The target is a MarR-type helix-turn-helix domain protein from Sphingomonas, a member of a family best known as bacterial transcriptional regulators.

Target sequence: MSEDVGSIGDTLRRAAAMVAQRSAAALTDREVTLAESVLLRTLRDLGAVSPSVLAARMGLTRGAVTRLVDRLRAKRLVVRAAAGRDDRRYQTIALTGAGAVLIGTLLERIDASEAAIFGRLTAAERRDFDHLLRTVIAAACSRD

Starting minibinder sequence: RKTVIAIYVEDFDDPDEVLSKAAQKRIKFFDKMERKKGFKLKKIELGREDDGRPILFLYFVKA

Modelled complex:
């Protein structure tokens, strides 16, 4: 009788996995993984930011972000640098020129993949779904 | 509403010329690219990668 919470959680986990799998398939013949592309998109949206800000925005640990940044640095798609003169202790992550070009190309593929899935929803349904997801994220981040 | 692109200074043909013709061409290229997306180049700032290599930061804001 009481399967509603587990059923919703299971459905959410499956939906997230299936959307991610489809988005990853759209990137199969490209230079980056889905997680790397999300980091590049985050930098495009936020500009140059700290690894802590990236971790918070992406819902990842600082260690996971560090590993993604290191791989993207090896690919020359991001830099870890200090803007301004001499404050080397406060380094930020920013897109390189190559990173900015690449994420522009990849966004078209990712957006098309997601549009094929979420296009099954009306505009009102997408807004409601987004609001509910944000509510769940906020609840999951809360401490009582 | 804002984005940032980092360009290595060491990619210039002459490392003593931060605003070389090659640097200006790349600045113009990214300026055009971001302008098509509704961004305007607001500021250029010198910075450094953690290995010491100099970088130009191009700051763009939504017009």
């Amino acid at each position: 009788m009481s399967e509603d919470v587990g059923s919703i959680g299971d459905t959410l986990r499956r939906a997230a996995a299936m959307v991610a799998q489809r988005s990853a398939a759209a990137l199969t013949d490209r230079e980056v993984t889905l997680a790397e592309s999300v980091l590049l998109r985050t930098l495009r949206d936020l500009g140059a930011v700290s690894p802590s800000v990236l971790a918070a925005r992406m819902g990842l640990t600082r260690g996971a972000v560090t590993r993604l940044v290191d791989r993207l640095r090896a690919k020359r798609l991001v830099v870890r640098a200090a803007a301004g003169r001499d404050d080397r202790r406060y380094q930020t992550i920013a897109l390189t020129g190559a990173g900015a070009v690449l994420i522009g190309t990849l966004l078209e593929r990712i957006d098309a993949s997601e549009a094929a899935i979420f296009g099954r929803l009306t505009a009102a349904e997408r807004r409601d779904f987004d609001h509910l997801l944000r509510t769940v994220i906020a609840a999951a981040c809360s401490r009582d | 509403r804002k984005t940032v692109i980092a360009i290595y200074v060491e990619d210039f043909d002459d490392p003593d010329e931060v605003l070389s013709k090659a640097a200006q061409k790349r600045i113009k290229f990214f300026d055009k690219m971001e302008r098509k997306k509704g961004f305007k180049l607001k500021k250029i700032e010198l910075g450094r990668e953690d290995d010491g290599r100099p970088i130009l930061f191009l700051y763009f804001v939504k017009a």

The site on the target comprised a strand running from Val79 to Ala83, a second strand carrying Ala94 and Leu95, and flanking helices and loops that contributed small residues such as Gly47, Ala48, Gly97 and Ala100. Target arginines 44, 73, 76 and 80 added positive charge. The 63-residue binder met this surface with three strands, a helix and a loop.

All structures and binding effects described here were computed, and none was measured. Each design was made by mutating the best binder so far, the incumbent, and was compared with it.

## Design 1: Phe57Met

Phe57, in the binder's third strand, lay against target Ala81, Ala82, Ala83 and Ala94. Its replacement by methionine was predicted to improve binding, and the design became the incumbent. Met57 touched only target Ala81, and binder Glu45 lost its contacts with target Ala83 and Gly84. A flexible side chain may fit this alanine patch more easily than a rigid ring, although the smaller footprint does not itself explain the gain.

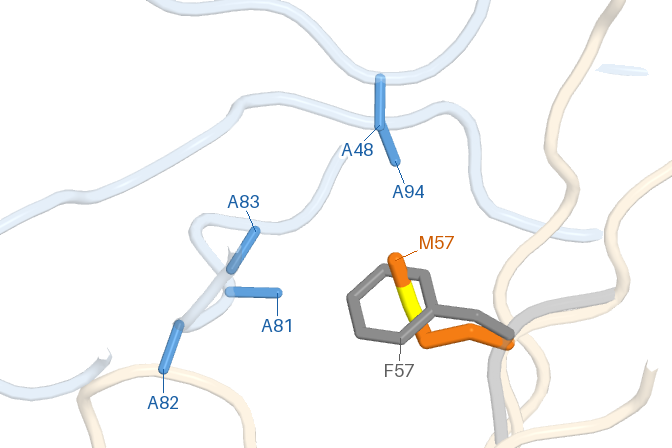
Phe57Met near target Ala81, Ala82, Ala83 and Ala94, with the old side chain in gray, the new one in orange and target residues in blue. In every panel, a dashed line is a polar contact in that particular model; some don't hold up in repeat predictions, and the text doesn't count them.

## Design 2: Arg1Leu + Phe30Tyr

The binder's N-terminal Arg1 grazed target Asp45, while Phe30, in its helix, rested against target Gly97 and Val101. Predicted binding was essentially unchanged by the pair, and the incumbent stayed. Leu1 had no lasting contact. Tyr30 still covered Gly97, and binder Met33 took up the contact with Val101, suggesting that a similar ring could do much the same job.

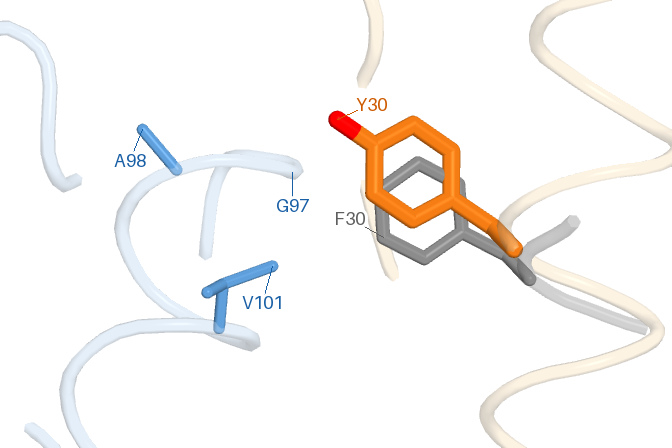
Phe30Tyr beside target Gly97, Ala98 and Val101.

## Design 3: Tyr8Trp

Tyr8, in the binder's first strand, contacted target Val79. The calculation favored tryptophan, which was carried forward. Trp8 kept Val79 and also reached target Arg76 and Thr96. The larger indole probably buried more surface by spanning these side chains.

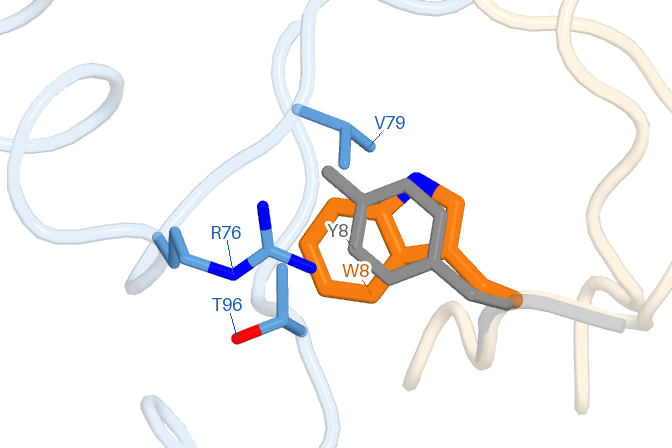
Tyr8Trp with target Arg76, Val79 and Thr96.

## Design 4: Phe30Lys

The ring of binder Phe30 lay over target Gly97. Lysine here was predicted to impair binding severely and was not kept. Lys30 only brushed the glycine. Among other shifts, binder Asp50 traded its salt bridge with target Arg73 for one with Arg80. Glycine leaves the helix backbone exposed, and a flat ring probably covers it better than a flexible, charged chain.

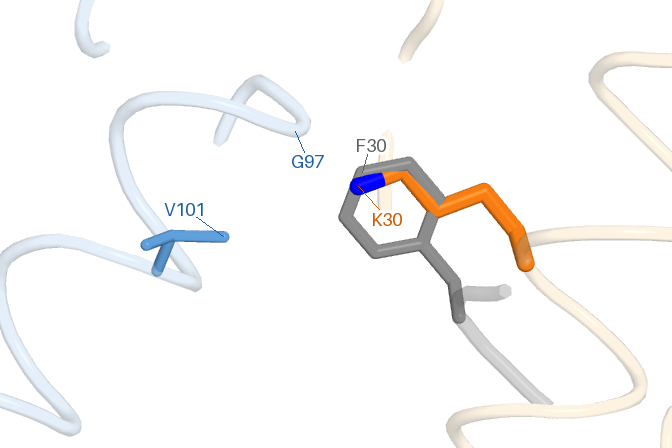
Phe30Lys near target Gly97 and Val101.

## Design 5: Ala6Leu

Ala6, in the binder's first strand, formed backbone hydrogen bonds with target Leu95 and Gly97. Leucine was strongly disfavored by the calculation, so alanine remained. The variant could not be placed reliably on the target. Backbone pairing requires a close approach, and there was probably too little room for the bulkier side chain.

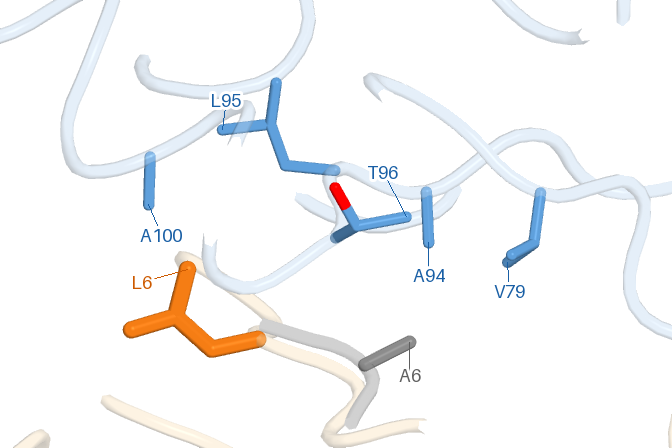
Ala6Leu, laid onto the earlier design's pose, with target Val79, Ala94, Leu95, Thr96 and Ala100.

## Design 6: Val4Thr + Trp8Tyr

In the binder's first strand, Val4 sat against target Gly47 and Ala48, and Trp8 spanned target Arg76, Val79 and Thr96. Together the mutations were predicted to weaken binding, and neither was retained. Thr4 kept the valine's contacts and added a hydrogen bond to the Ala48 backbone, whereas Tyr8 reached only Val79. Undoing the gain of design 3 could account for the decline, leaving the effect of threonine uncertain.

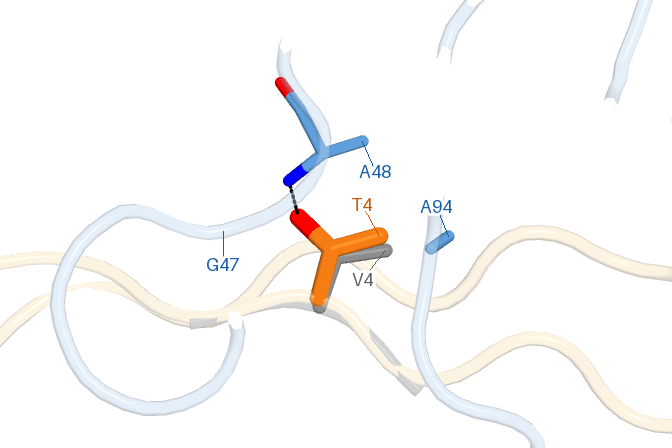
Val4Thr beside target Gly47, Ala48 and Ala94.

## Design 7: Phe30Met

Binder Phe30, the ring over target Gly97, was next replaced by methionine. Predicted binding was greatly reduced, and the incumbent stood. No dependable binding pose emerged. With an uncharged chain faring poorly as lysine had, the position appeared to need aromatic shape as well as hydrophobicity, either to cover the glycine or to support the binder's helix.

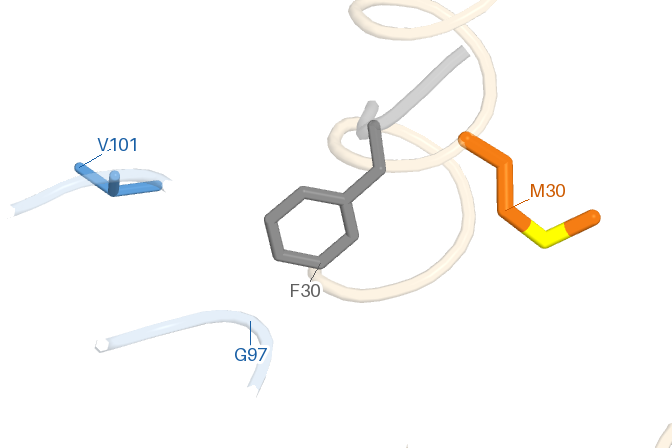
Phe30Met with target Gly97 and Val101.

## Design 8: Arg48Val + Asp50Ser

Arg48, in the binder's second strand, paired through its backbone with target Ala82. Asp50, in the following loop, made a salt bridge with target Arg73 and lay against target Arg80, to which it was also backbone-bonded. The combination was predicted to destabilize the complex markedly and was discarded. The backbone bonds survived, but Ser50 offered Arg73 only a hydrogen bond. Losing a negative charge beside arginines was a plausible cost, though it could not be separated from the change at position 48.

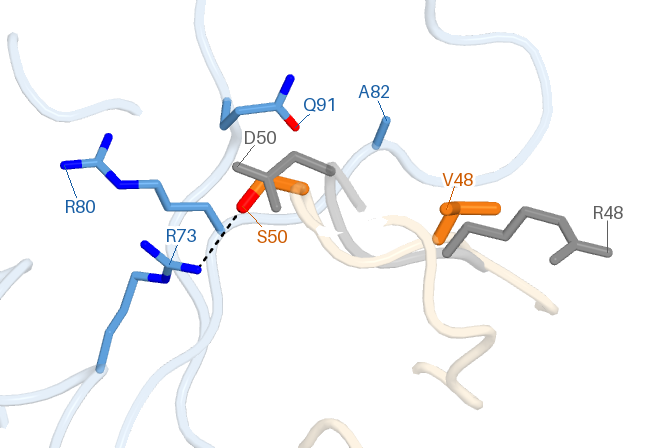
Arg48Val + Asp50Ser with target Arg73, Arg80, Ala82 and Gln91.

## Design 9: Trp8Tyr + Glu49Lys

Binder Trp8 contacted target Arg76, Val79 and Thr96. Glu49, in the binder's second strand, also touched Val79 and formed a salt bridge with target Arg73. The calculation heavily disfavored this design, which was dropped. Its position on the target was unresolved. Earlier designs with Tyr8 had held a pose, so repulsion between Lys49 and the target's arginines may have compounded the loss of tryptophan, but lysine was not tested alone.

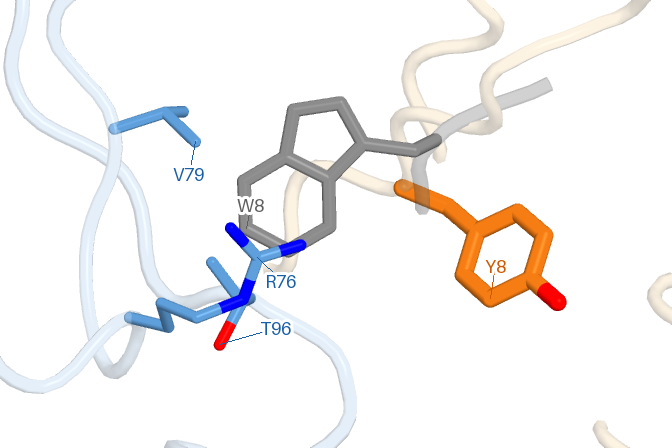
Trp8Tyr, laid onto the earlier design's pose, with target Arg76, Val79 and Thr96.

## Design 10: Arg48Ile

The contact of binder Arg48 was its backbone hydrogen bond with target Ala82. Isoleucine was predicted to weaken binding sharply, and arginine was kept. That bond persisted, while binder Asp50 lost its salt bridge with target Arg73 and binder Glu49 gained a hydrogen bond to the target Arg80 backbone. These shifts explain the size of the effect only poorly. A β-branched hydrophobic residue may disturb the adjoining acidic segment, in which case valine could also have contributed in design 8.

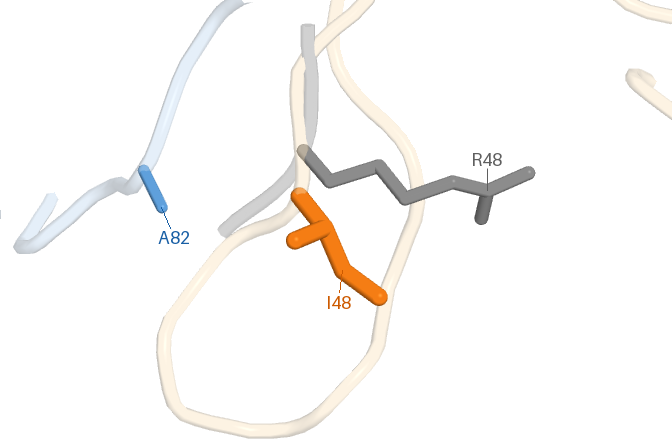
Arg48Ile opposite target Ala82.

## Design 11: Arg1Gln + Glu49Asp

Binder Arg1 made marginal contact with target Asp45, and binder Glu49 engaged target Arg73 and Val79. The two mutations were predicted to strengthen binding, and both passed into the new incumbent. Gln1 stayed clear of the target, and Asp49 kept Val79 but gave up the salt bridge. Elsewhere, binder Asp50 gained a salt bridge with target Arg80, binder Glu45 touched target Ala83, and binder Leu46 paired with the backbone of target Gly84. The shorter acid may have let the second strand settle more closely, although neither mutation was isolated.

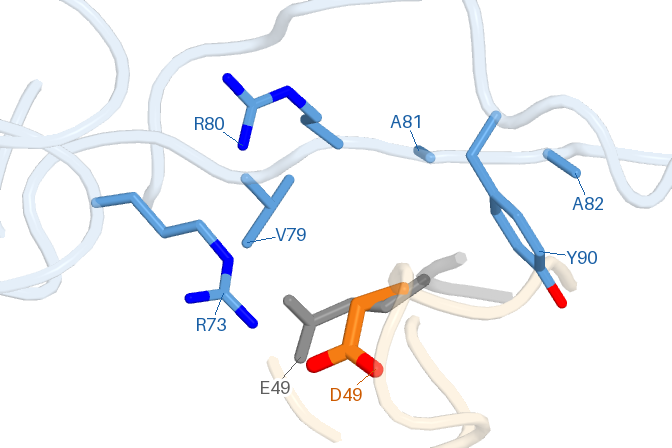
Glu49Asp among target Arg73, Val79, Arg80, Ala81, Ala82 and Tyr90.

## Design 12: Val18Asn

Val18 lay in a binder loop and had no persistent contact with the target. With asparagine, predicted binding was about the same, and the mutation was not adopted. Asn18 was likewise out of contact, consistent with a position that contributed little to the interface.

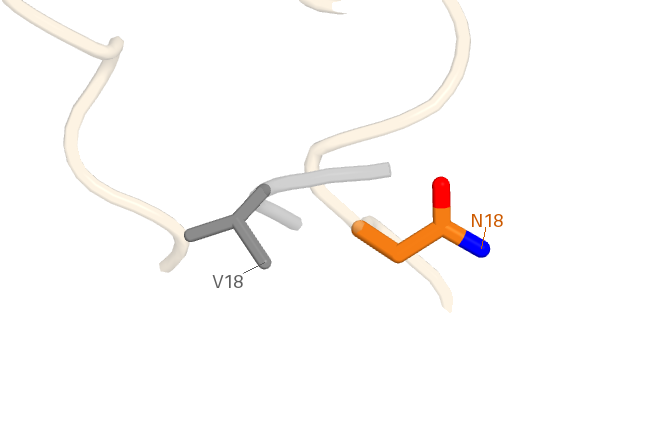
Val18Asn, with the old binder laid onto the new pose and no target residue near enough to draw.

## Design 13: Leu46Ile + Gly47Ala

In the binder's second strand, Leu46 was backbone-bonded to target Gly84, and Gly47 skimmed target Ala82, Ala83 and Gly84. The calculation had no real preference, so the incumbent remained. Ile46 lost the bond, and Ala47 only grazed Ala82. Binder Glu45 left target Ala83, while binder Asp50 came to rest against target Arg73. Contacts at this end of the strand appeared to be dispensable or readily offset.

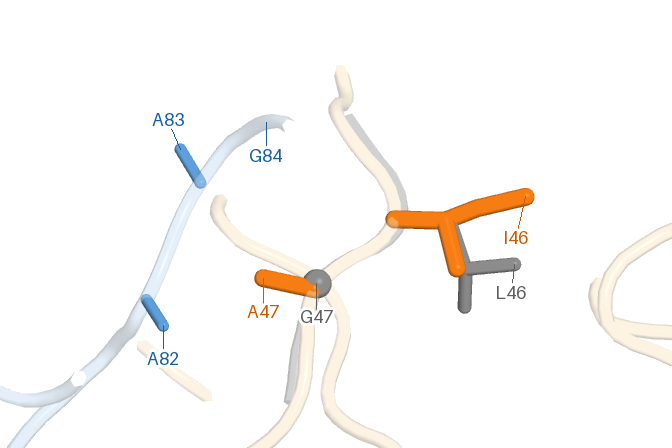
Leu46Ile + Gly47Ala alongside target Ala82, Ala83 and Gly84.

## Design 14: Asp16Val

Asp16, in a binder loop, did not consistently touch the target. Valine was predicted to impair binding and was rejected. Val16 made no regular contact either, but the salt bridge from binder Glu34 to target Arg44 and the bond from binder Leu46 to target Gly84 disappeared. Binder Lys2 gained a backbone bond with target Gly47. The effect was presumably indirect, perhaps through loop shape or reduced negative charge.

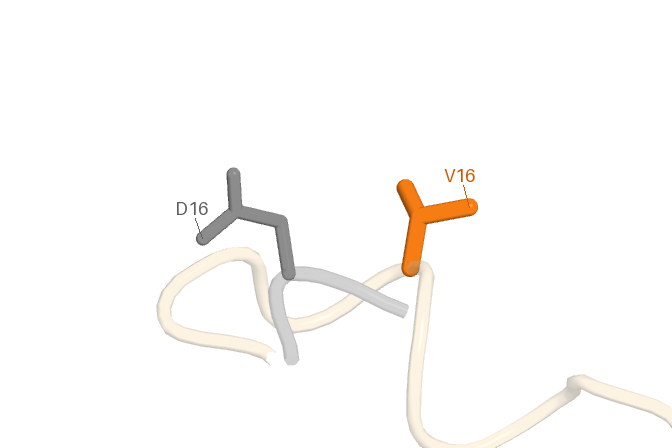
Asp16Val, with the old binder laid onto the new pose and no target residue within drawing range.

## Design 15: Val4Met

Binder Val4 fitted against target Gly47 and Ala48. Methionine was predicted to destabilize the complex, and valine stayed. Met4 kept Ala48 but exchanged Gly47 for target Ala94, and binder Met57 shifted from target Ala81 to Ala83. The longer chain may have crowded Met57 on the alanine patch.

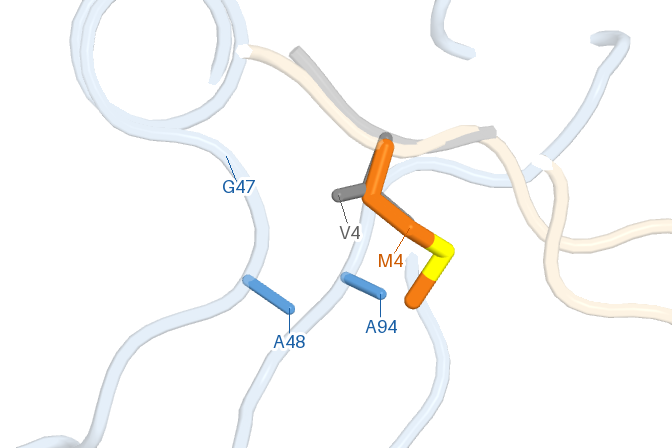
Val4Met with target Gly47, Ala48 and Ala94.

## Design 16: Leu46Ala

Binder Leu46 met the target through its backbone bond with Gly84. Truncation to alanine left predicted binding effectively unchanged and was not carried forward. Ala46 had no enduring contact, which suggested, in agreement with design 13, that neither the leucine side chain nor this bond was essential.

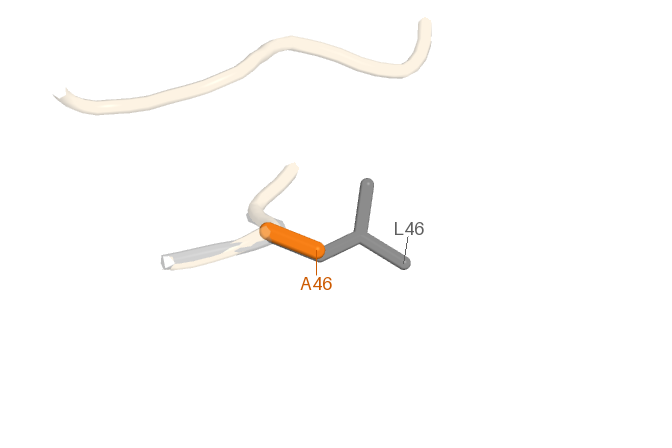
Leu46Ala, with no target residue close enough to be shown.

## Design 17: Phe39Tyr + Glu45Tyr

In the binder's second strand, Phe39 lightly touched target Arg44, and Glu45 lay against target Ala83. The pair was neither favored nor disfavored by the calculation, and the incumbent was retained. Tyr39 remained marginal at Arg44, Tyr45 only brushed target Ala82 and Ala83, and binder Leu46 lost its bond to target Gly84. Both positions were probably too peripheral for a tyrosine to add much.

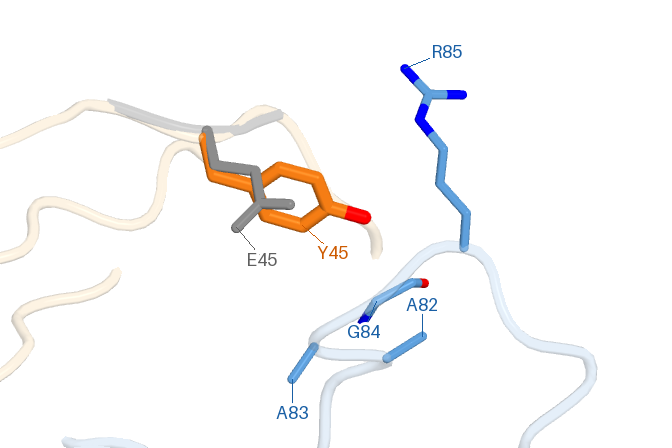
Glu45Tyr near target Ala82, Ala83, Gly84 and Arg85.

## Design 18: Met57Ile

Binder Met57 rested against target Ala81. Predicted binding was reduced with isoleucine, which was not kept. Ile57 contacted target Ala83 instead. Its shorter, β-branched side chain probably could not follow methionine's path to Ala81.

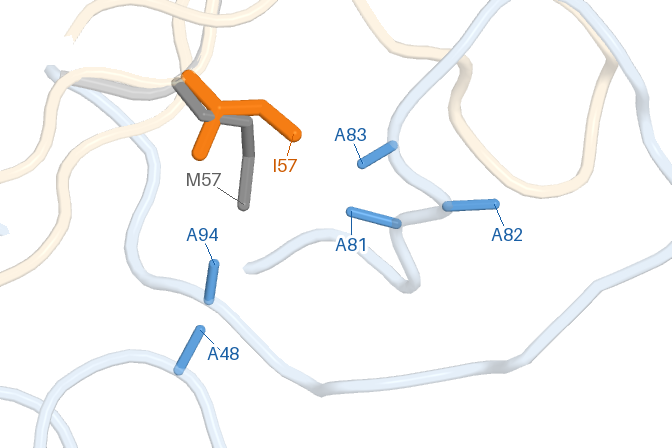
Met57Ile with target Ala48, Ala81, Ala82, Ala83 and Ala94.

## Design 19: Met57Val

Binder Met57, in contact with target Ala81, was also replaced by valine. The calculation disfavored this mutation, and methionine remained. Val57 made only glancing contact with target Ala83, and binder Leu46 lost its bond to target Gly84. Since phenylalanine had reached Ala81 yet also fared worse than methionine, the position seemed to reward flexibility together with reach.

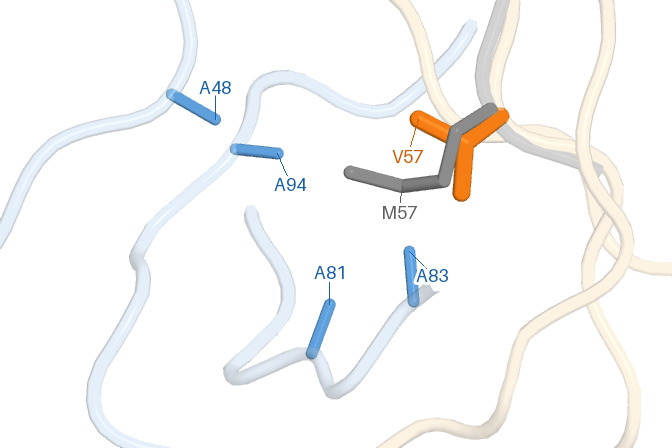
Met57Val with target Ala48, Ala81, Ala83 and Ala94.

## The resulting binder

The best design overall was design 11, which carried Arg1Gln + Tyr8Trp + Glu49Asp + Phe57Met. It was predicted to bind far better than the starting design, and its interface was modelled with confidence.

Final sequence: QKTVIAIWVEDFDDPDEVLSKAAQKRIKFFDKMERKKGFKLKKIELGRDDDGRPILMLYFVKA

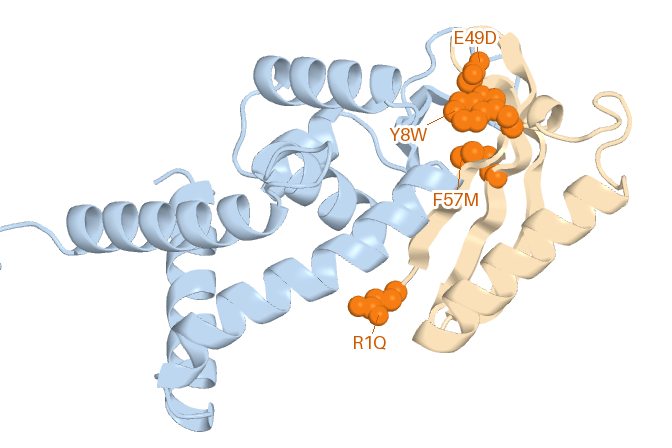
The whole final complex, with the target in pale blue, the binder in pale orange and side chains that differ from the start as orange spheres.

## What the predictions favored

The predictions favored a binder that paired its backbone with the target, through position 6 to target Leu95 and Gly97 and through positions 48 and 50 to target Ala82 and Arg80. Around these bonds, side-chain shape mattered. The preferred residues were a small alanine at binder position 6, a compact valine at 4 against target Gly47 and Ala48, and tryptophan at 8 across target Arg76, Val79 and Thr96. An aromatic ring suited position 30 over target Gly97, and flexible methionine suited position 57 against target Ala81.

Acidic residues appeared to complement the target's arginines. In the final model, binder Asp50 and Asp51 engaged target Arg73, Asp50 also engaged target Arg80, and binder Glu34 paired with target Arg44. The best design also had aspartate at 49, although the evidence at positions 49 and 50 came only from paired mutations.

The calculations argued against leucine at binder position 6, methionine at 4, flexible chains in place of the ring at 30, and β-branched residues at 48 or 57. They also disfavored designs that lost the negative charge at 49 or 50, or even at Asp16, away from the interface. The changes tried at binder positions 18, 39 and 45 to 47 made little predicted difference.